# Designing a nanobody against a replication initiator domain

The target is a replication initiator A N-terminal domain-containing protein from Clostridia, possibly just one domain of it. The binding site combines loops with neighbouring helices.

Target sequence: MKTNYFYGTQAEQFSFIRIPKELVVGEAFSSLSIQAKILYGMLLDRMGMSYKNKWMDEENKVYIVYSLDEIQSDMNVSKHKAVDCLAELEDVGLIVKKKRGKGLPNQIYVKNFAKTQVASASV

Starting nanobody: QVQLQESGGGLVEAGGSLRLSCLGSGLTSSIDAVGWFRQAPGKEREFVASITVSSGGTNYADSVKGRFTISRDNAKNTVYLQMSSLKPEDTAVYYCAGLLYSGRPVWGQGTQVTVSS

The predicted pose of the binder on its target:
């Protein structure tokens, strides 16, 4: 692979996975593996797409679908690791999975964690 | 490989009706939801209607509620958009899109709808 220095605005040529800084540097999520943190960023990208395209369940909640095969391919991880990363995120409340049966993929609801820091300080 | 193809576009007078079709291989086996979108010249693509393939649940943009109906026929692997009470503002290229089980979208090539006054 050949690399060069950045010139002018060349950094704008990348696409990015955006991972909330609080997820990486904050102590509340220190139990998450690095792979689970990356997966959450990828889920946020799909959440944005579902919101824009109005992929909503019967209760008007925005959902995503993300197969284990696609997670494995996108992250270059084993099936076991993909399952573990989803479990980590579910255990800390950053996603909810809705099982549908009938061979249908699970619906995944990505939870916003930024809003929970405000209300508990006032009594 | 899932492919979507729209048909049924054309020229219609205001107040008229038109039915768009979205034909796709795998609509019952690899697509979780189908949506219709439209793009008028110089505007961004906007949502029109969607249907969840498994449940039949539907959603509509406010601008088309009561005038458009999305439906599906699993036997023909087809999703329909029945458009009624058409207005000149409905003039656009209409696209169907599918949400694959992988979570990736798939788009058709589009069909032109022109509503004359």
């Amino acid at each position: 692979m050949k690399t060069n220095y950045f010139y002018g605005t060349q950094a704008e040529q990348f696409s990015f996975i955006r991972i909330p800084k609080e997820l990486v540097v904050g102590e509340a999520f220190s139990s998450l593996s690095i792979q689970a943190k990356i997966l959450y960023g990828m889920l946020l990208d799909r959440m944005g797409m579902s919101y824009k395209n109005k992929w909503m369940d019967e209760e008007n909640k925005v959902y995503i679908v993300y197969s284990l095969d696609e997670i494995q391919s996108d992250m270059n991880v084993s099936k076991h690791k993909a399952v573990d990363c989803l479990a980590e995120l579910e255990d800390v409340g950053l996603i909810v999975k809705k099982k549908r049966g009938k061979g249908l993929p699970n619906q995944i609801y990505v939870k916003n964690f930024a809003k929970t820091q405000v209300a508990s300080a006032s009594v | 490989q899932v492919q979507l193809q729209e048909s049924g576009g054309g020229l219609v007078e205001a107040g008229g009706s038109l039915r768009l079709s979205c034909l796709g291989s795998g609509l019952t086996s690899s697509i979780d939801a189908v949506g219709w979108f439209r793009q008028a010249p110089g505007k961004e693509r906007e949502f029109v209607a969607s249907i969840t393939v498994s449940s039949g649940g539907t959603n509509y943009a406010d601008s088309v509620k009561g005038r458009f109906t999305i439906s599906r026929d699993n036997a023909k692997n087809t999703v329909y958009l029945q458009m009624s009470s058409l207005k000149p503002e409905d003039t656009a290229v209409y696209y169907c899109a599918g949400l694959l089980y992988s979570g990736r979208p798939v788009w058709g090539q589009g069909t032109q709808v022109t509503v004359s006054s």

Binding effects and structures here are computational predictions, with no experimental measurements behind them. Numbering runs sequentially along each chain rather than following an antibody scheme.

At the start, the nanobody's CDR1 and framework meet the target around Trp55 and Tyr63, while CDR3 reaches target Arg46, Glu70 and Pro105. Every mutation is in the nanobody, and each mutant is built from and compared with the incumbent, the best design so far.

## CDR3 and the target loop around Pro105

What happens with Val34 to Ala in CDR1 and Tyr101 to Asp in CDR3?

Prediction: affinity is much lower. Val34 only grazes target Trp55, but Tyr101 rests against target Pro105, and the mutant has no reliable binding pose. A short, charged side chain is probably a poor substitute for a ring on this nonpolar surface.

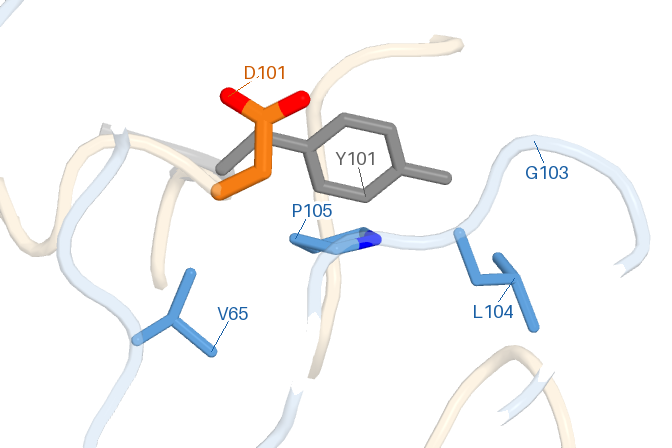
Tyr101 to Asp, overlaid on the earlier pose near target Leu104 and Pro105, with the old side chain gray, the new one orange and target residues blue. Each close-up shows one of several predicted models, with close polar atoms joined by dashes; only those that persist from model to model count as bonds in the text.

How about Gly57 to His in CDR2, with Tyr101 to Phe?

Prediction: affinity is higher, making this the incumbent. Gly57 has no steady contact, whereas His57 hydrogen-bonds to the backbone of target Asp57 and lies against Asp57 and Glu58. Phe101 keeps target Pro105 and adds Leu104, both natural partners for a nonpolar ring. Binder Ser102 gains a backbone-to-backbone hydrogen bond with target Ser67, while binder Ser54 leaves target Leu104. Either mutation could supply the gain.

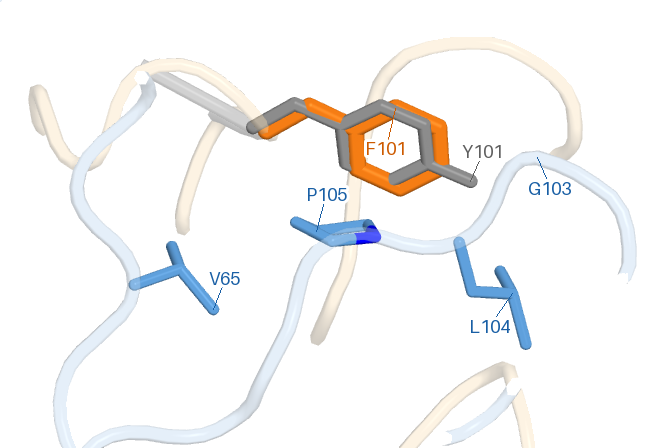
Tyr101 to Phe beside target Val65, Leu104 and Pro105.

What do Phe101 to Val and Ser102 to Gln do?

Prediction: the mutant binds far worse, with no dependable pose. Valine may be too short to cover target Leu104 and Pro105, and glutamine may crowd the spot where serine meets target Ser67 and Glu70.

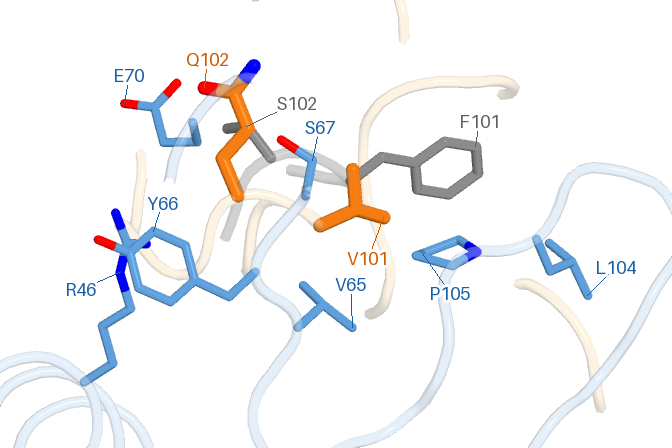
Phe101 to Val and Ser102 to Gln, overlaid on the earlier pose near target Ser67, Glu70, Leu104 and Pro105.

## CDR3 and the target helices

What follows from Phe101 to Thr and Arg104 to Leu?

Prediction: a large drop in affinity. The pair removes both the ring and the arginine's salt bridges to target Glu70 and Asp74, and no convincing complex emerges. Leucine has no polar group to offer this charged patch.

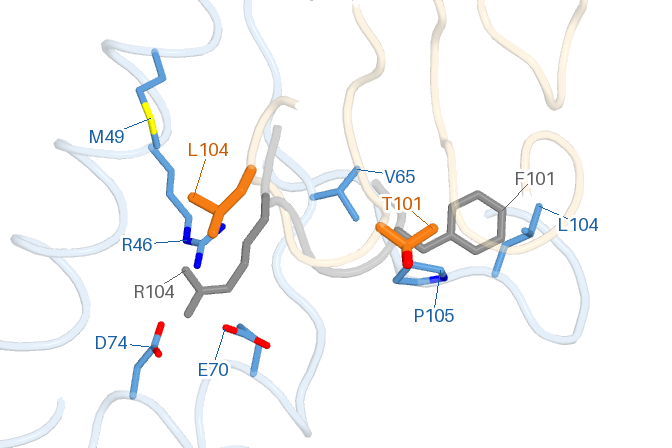
Phe101 to Thr and Arg104 to Leu with target Arg46, Glu70, Asp74, Leu104 and Pro105.

And Arg104 to Asn, with Pro105 to Thr?

Prediction: this pair enhances affinity and becomes the incumbent. Arg104 forms salt bridges, but also sits near the like charge of target Arg46. Neutral Asn104 hydrogen-bonds to both Arg46 and Glu70, plausibly relieving that repulsion. Thr105 gives up the proline's contact with target Met49 and just brushes Asn53 and Trp55. In CDR2, Ser54 returns to target Leu104 and Ser55 gains a hydrogen bond to target Glu58.

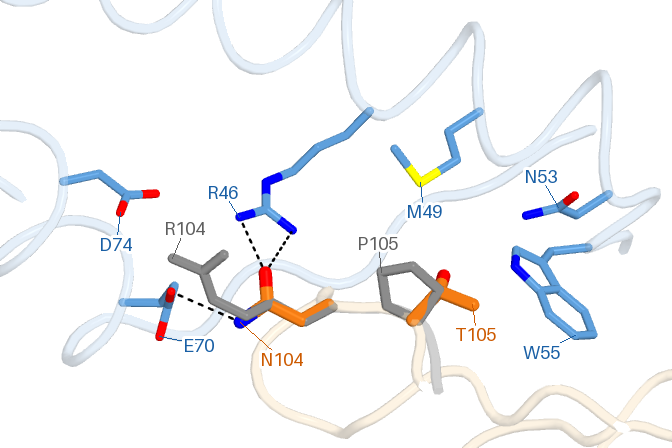
Arg104 to Asn and Pro105 to Thr near target Arg46, Met49, Glu70 and Asp74.

Where do Ser102 to Pro and Thr105 to Glu lead?

Prediction: binding is much worse, and the pose is uncertain. Proline restricts the backbone and lacks an amide hydrogen, which could disrupt the pairing with target Ser67. Glutamate also adds charge where threonine lightly touches the target.

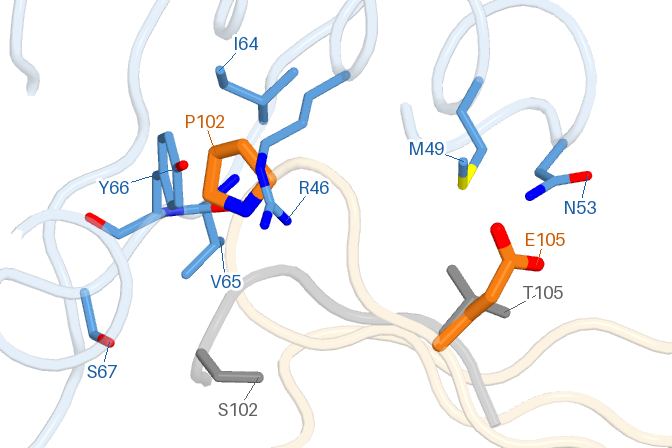
Ser102 to Pro and Thr105 to Glu, overlaid on the earlier pose near target Arg46, Asn53 and Ser67.

What is the effect of Gly103 to Ser and Thr105 to Asn?

Prediction: affinity falls sharply, with no trustworthy pose. The backbone of binder Gly103 hydrogen-bonds to target Arg46, and even a small side chain might disturb that approach. Thr105 has little contact to lose, though it could help shape the loop.

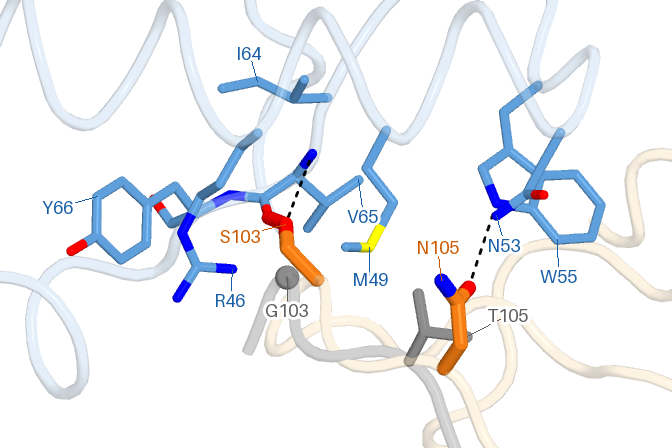
Gly103 to Ser and Thr105 to Asn near target Arg46, Met49 and Trp55.

How does Leu100 to Phe fare alongside Ser102 to Arg?

Prediction: far worse binding, without a settled pose. Leu100 only skims target Val65, while Ser102 lies against target Ser67 and Glu70. Both replacements add bulk, and arginine could bring positive charge back near target Arg46.

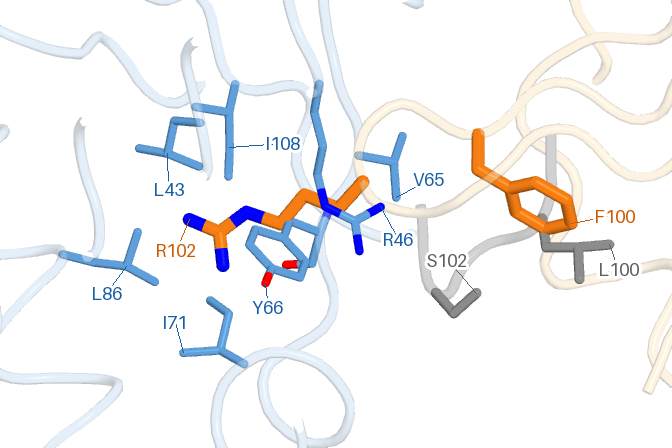
Ser102 to Arg and Leu100 to Phe, overlaid on the earlier pose near target Arg46, Val65 and Tyr66.

What about Gly35 to Ala in CDR1, with Asn104 to Tyr?

Prediction: affinity is greatly reduced, and the nanobody docks differently. Binder position 35 shifts from grazing target Trp55 to grazing target Leu104. Tyr104 finds no steady partner, so the hydrogen bonds to target Arg46 and Glu70 disappear. The ring may be unable to take up the amide's position between them.

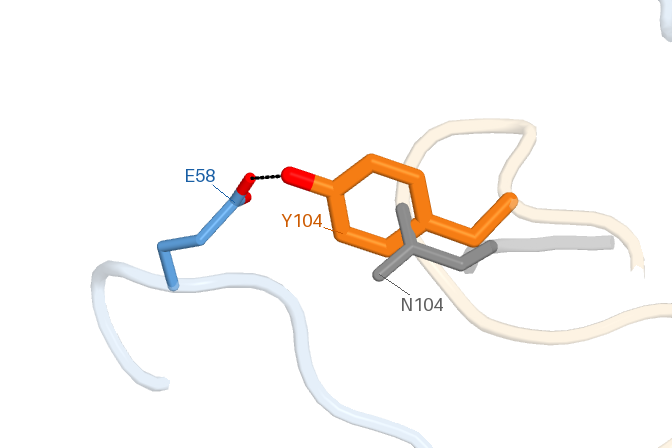
Asn104 to Tyr near target Glu58, with the earlier binder overlaid on the mutant's pose.

## The three CDRs and the target loops

What comes of Ser55 to Gln and Phe101 to Tyr?

Prediction: affinity is about unchanged, and the incumbent stays. Gln55 still touches target Glu58 but loses serine's hydrogen bond. Tyr101 keeps target Pro105, while neither it nor binder Ser54 now packs against target Leu104. These contacts appear dispensable here, and either ring seems acceptable.

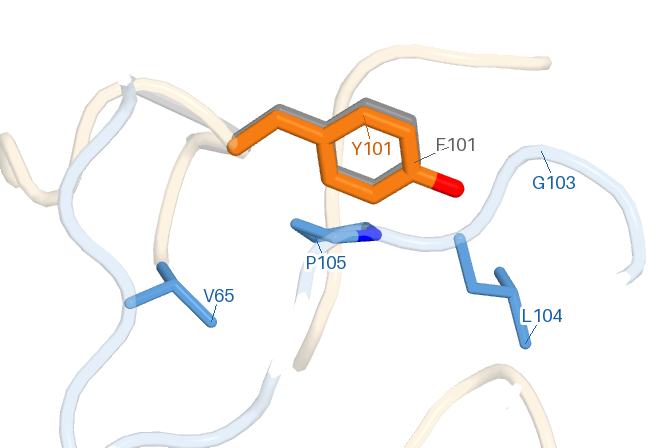
Phe101 to Tyr beside target Val65, Leu104 and Pro105.

What if Leu100 to Phe accompanies Phe101 to Ser?

Prediction: the mutant binds much worse and has no reliable pose. A ring at binder position 100, near target Val65, apparently cannot replace the one against target Leu104 and Pro105. It might also be harmful in itself.

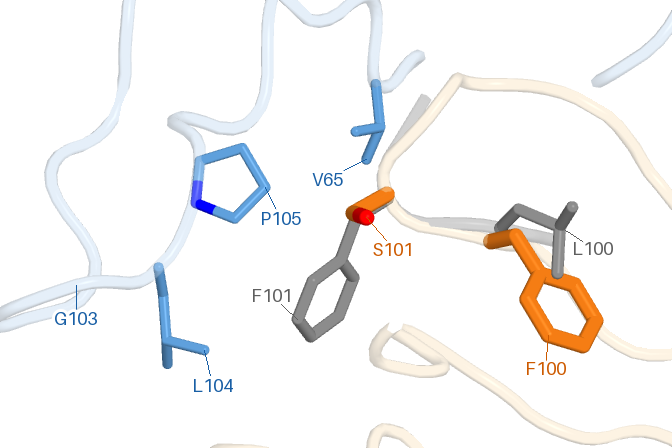
Phe101 to Ser and Leu100 to Phe near target Val65, Leu104 and Pro105.

How do Val34 to Met and His57 to Gly compare with the incumbent?

Prediction: affinity is far lower. Met34, like valine, only brushes target Trp55. Gly57 loses histidine's hydrogen bond and packing, merely grazing target Glu58. Binder Asp32, Phe47 and Ser55 also lose contacts with target Tyr63, Lys54 and Glu58, respectively. New contacts, from binder Phe37 and Ala97 to target Trp55 and from binder Asn59 to target Asn60, do not seem to compensate. This suggests His57 matters, although Met34 could share the blame.

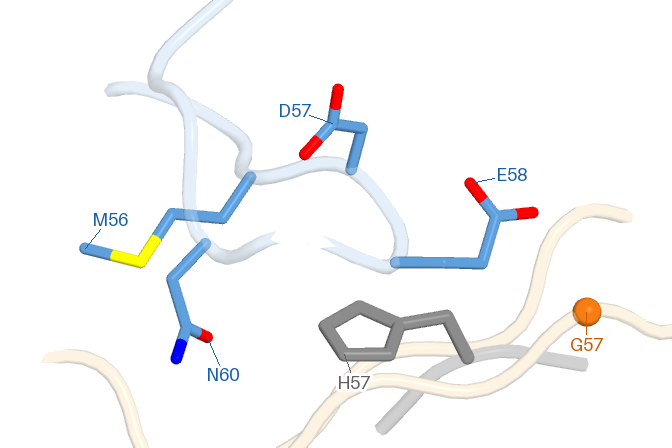
His57 to Gly beside target Met56, Asp57, Glu58 and Asn60.

What happens with Gly98 to Asp and Gly103 to Leu, both in CDR3?

Prediction: a steep loss of affinity, leaving no credible pose. Gly98 lies at the edge of target Trp55, and Gly103 bonds through its backbone to target Arg46. Either may need glycine's small size or flexibility.

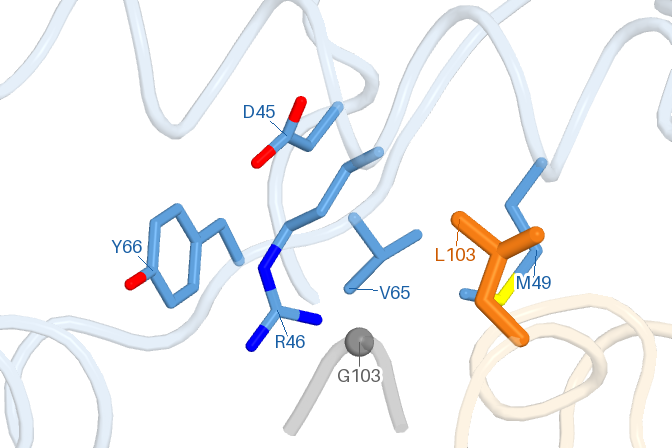
Gly103 to Leu, overlaid on the earlier pose near target Arg46, Met49 and Tyr66.

And His57 to Ser together with Phe101 to Asp?

Prediction: binding is far worse, with the pose unresolved. Serine probably cannot match histidine's reach to target Asp57 and Glu58, and aspartate is ill suited to target Leu104 and Pro105.

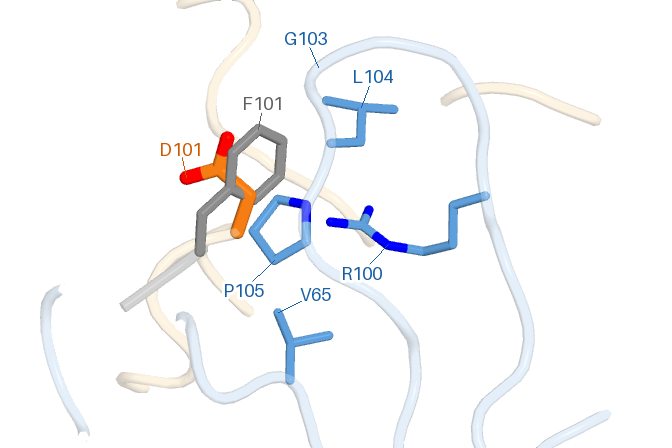
Phe101 to Asp near target Arg100, Leu104 and Pro105.

What do Ser55 to Arg and Ser102 to Gly bring?

Prediction: much lower affinity. Arg55 trades a hydrogen bond for a salt bridge with target Glu58, and binder Thr105 gains a hydrogen bond to target Trp55. However, Gly102 loses the backbone pairing with target Ser67 and only skims its neighbours. Binder Asn104, His57 and Ser54 lose their links to target Glu70, Asp57 and Leu104, respectively. Glycine may loosen CDR3, costing more than a salt bridge returns.

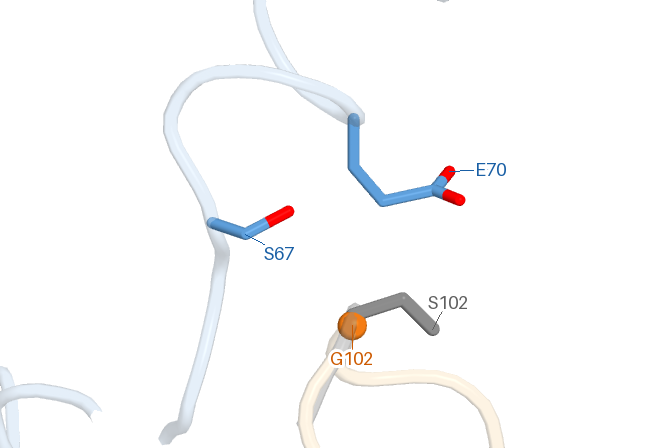
Ser102 to Gly beside target Ser67 and Glu70.

What results from Thr52 to Ile and Val53 to Ile in CDR2?

Prediction: the mutant binds better and becomes the incumbent. Thr52 only grazes target Met56 and Tyr63, whereas the larger, nonpolar Ile52 packs against Tyr63. Binder position 53 has no steady contact before or after, and binder His57 loses its packing on target Asp57 but keeps the hydrogen bond. Ile52 is the likelier contributor, though it is not tested alone.

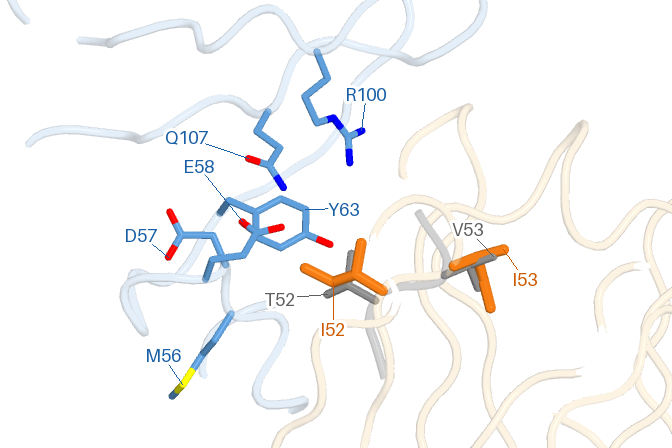
Thr52 to Ile and Val53 to Ile near target Met56, Glu58 and Tyr63.

## The whole interface

The best design overall carries Ile52, Ile53, His57, Phe101, Asn104 and Thr105. Its modelled interface is confident, and its predicted affinity is much higher than that of the starting nanobody.

Final nanobody: QVQLQESGGGLVEAGGSLRLSCLGSGLTSSIDAVGWFRQAPGKEREFVASIIISSGHTNYADSVKGRFTISRDNAKNTVYLQMSSLKPEDTAVYYCAGLLFSGNTVWGQGTQVTVSS

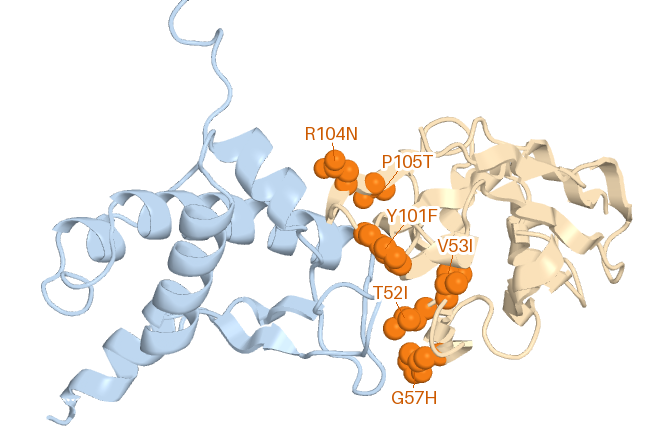
The final complex, with the target pale blue, the binder pale orange and side chains that differ from the start as orange spheres.

Because every mutant changes two residues, preferences at single positions remain inferences. In CDR3, the predictions favor an aromatic ring at 101 against target Pro105, serine at 102 pairing with target Ser67, and glycine at 103 beside target Arg46. At 104 they favor a compact, neutral hydrogen-bonding side chain, asparagine, linking target Arg46 and Glu70. In CDR2, they favor histidine at 57 against target Asp57 and Glu58, and nonpolar isoleucine at 52 against target Tyr63.

Unmutated residues complete the modelled interface. Binder Ala33 and Leu99 cover target Trp55, binder Asp32 bonds to target Tyr63 and Arg100, and framework Phe37 and Phe47 meet target Asn53 and Lys54.

The predictions argue against small or charged residues at binder position 101, replacing Ser102 or Gly103, putting leucine or tyrosine at 104, and adding a salt bridge at the expense of the CDR3 hydrogen bonds.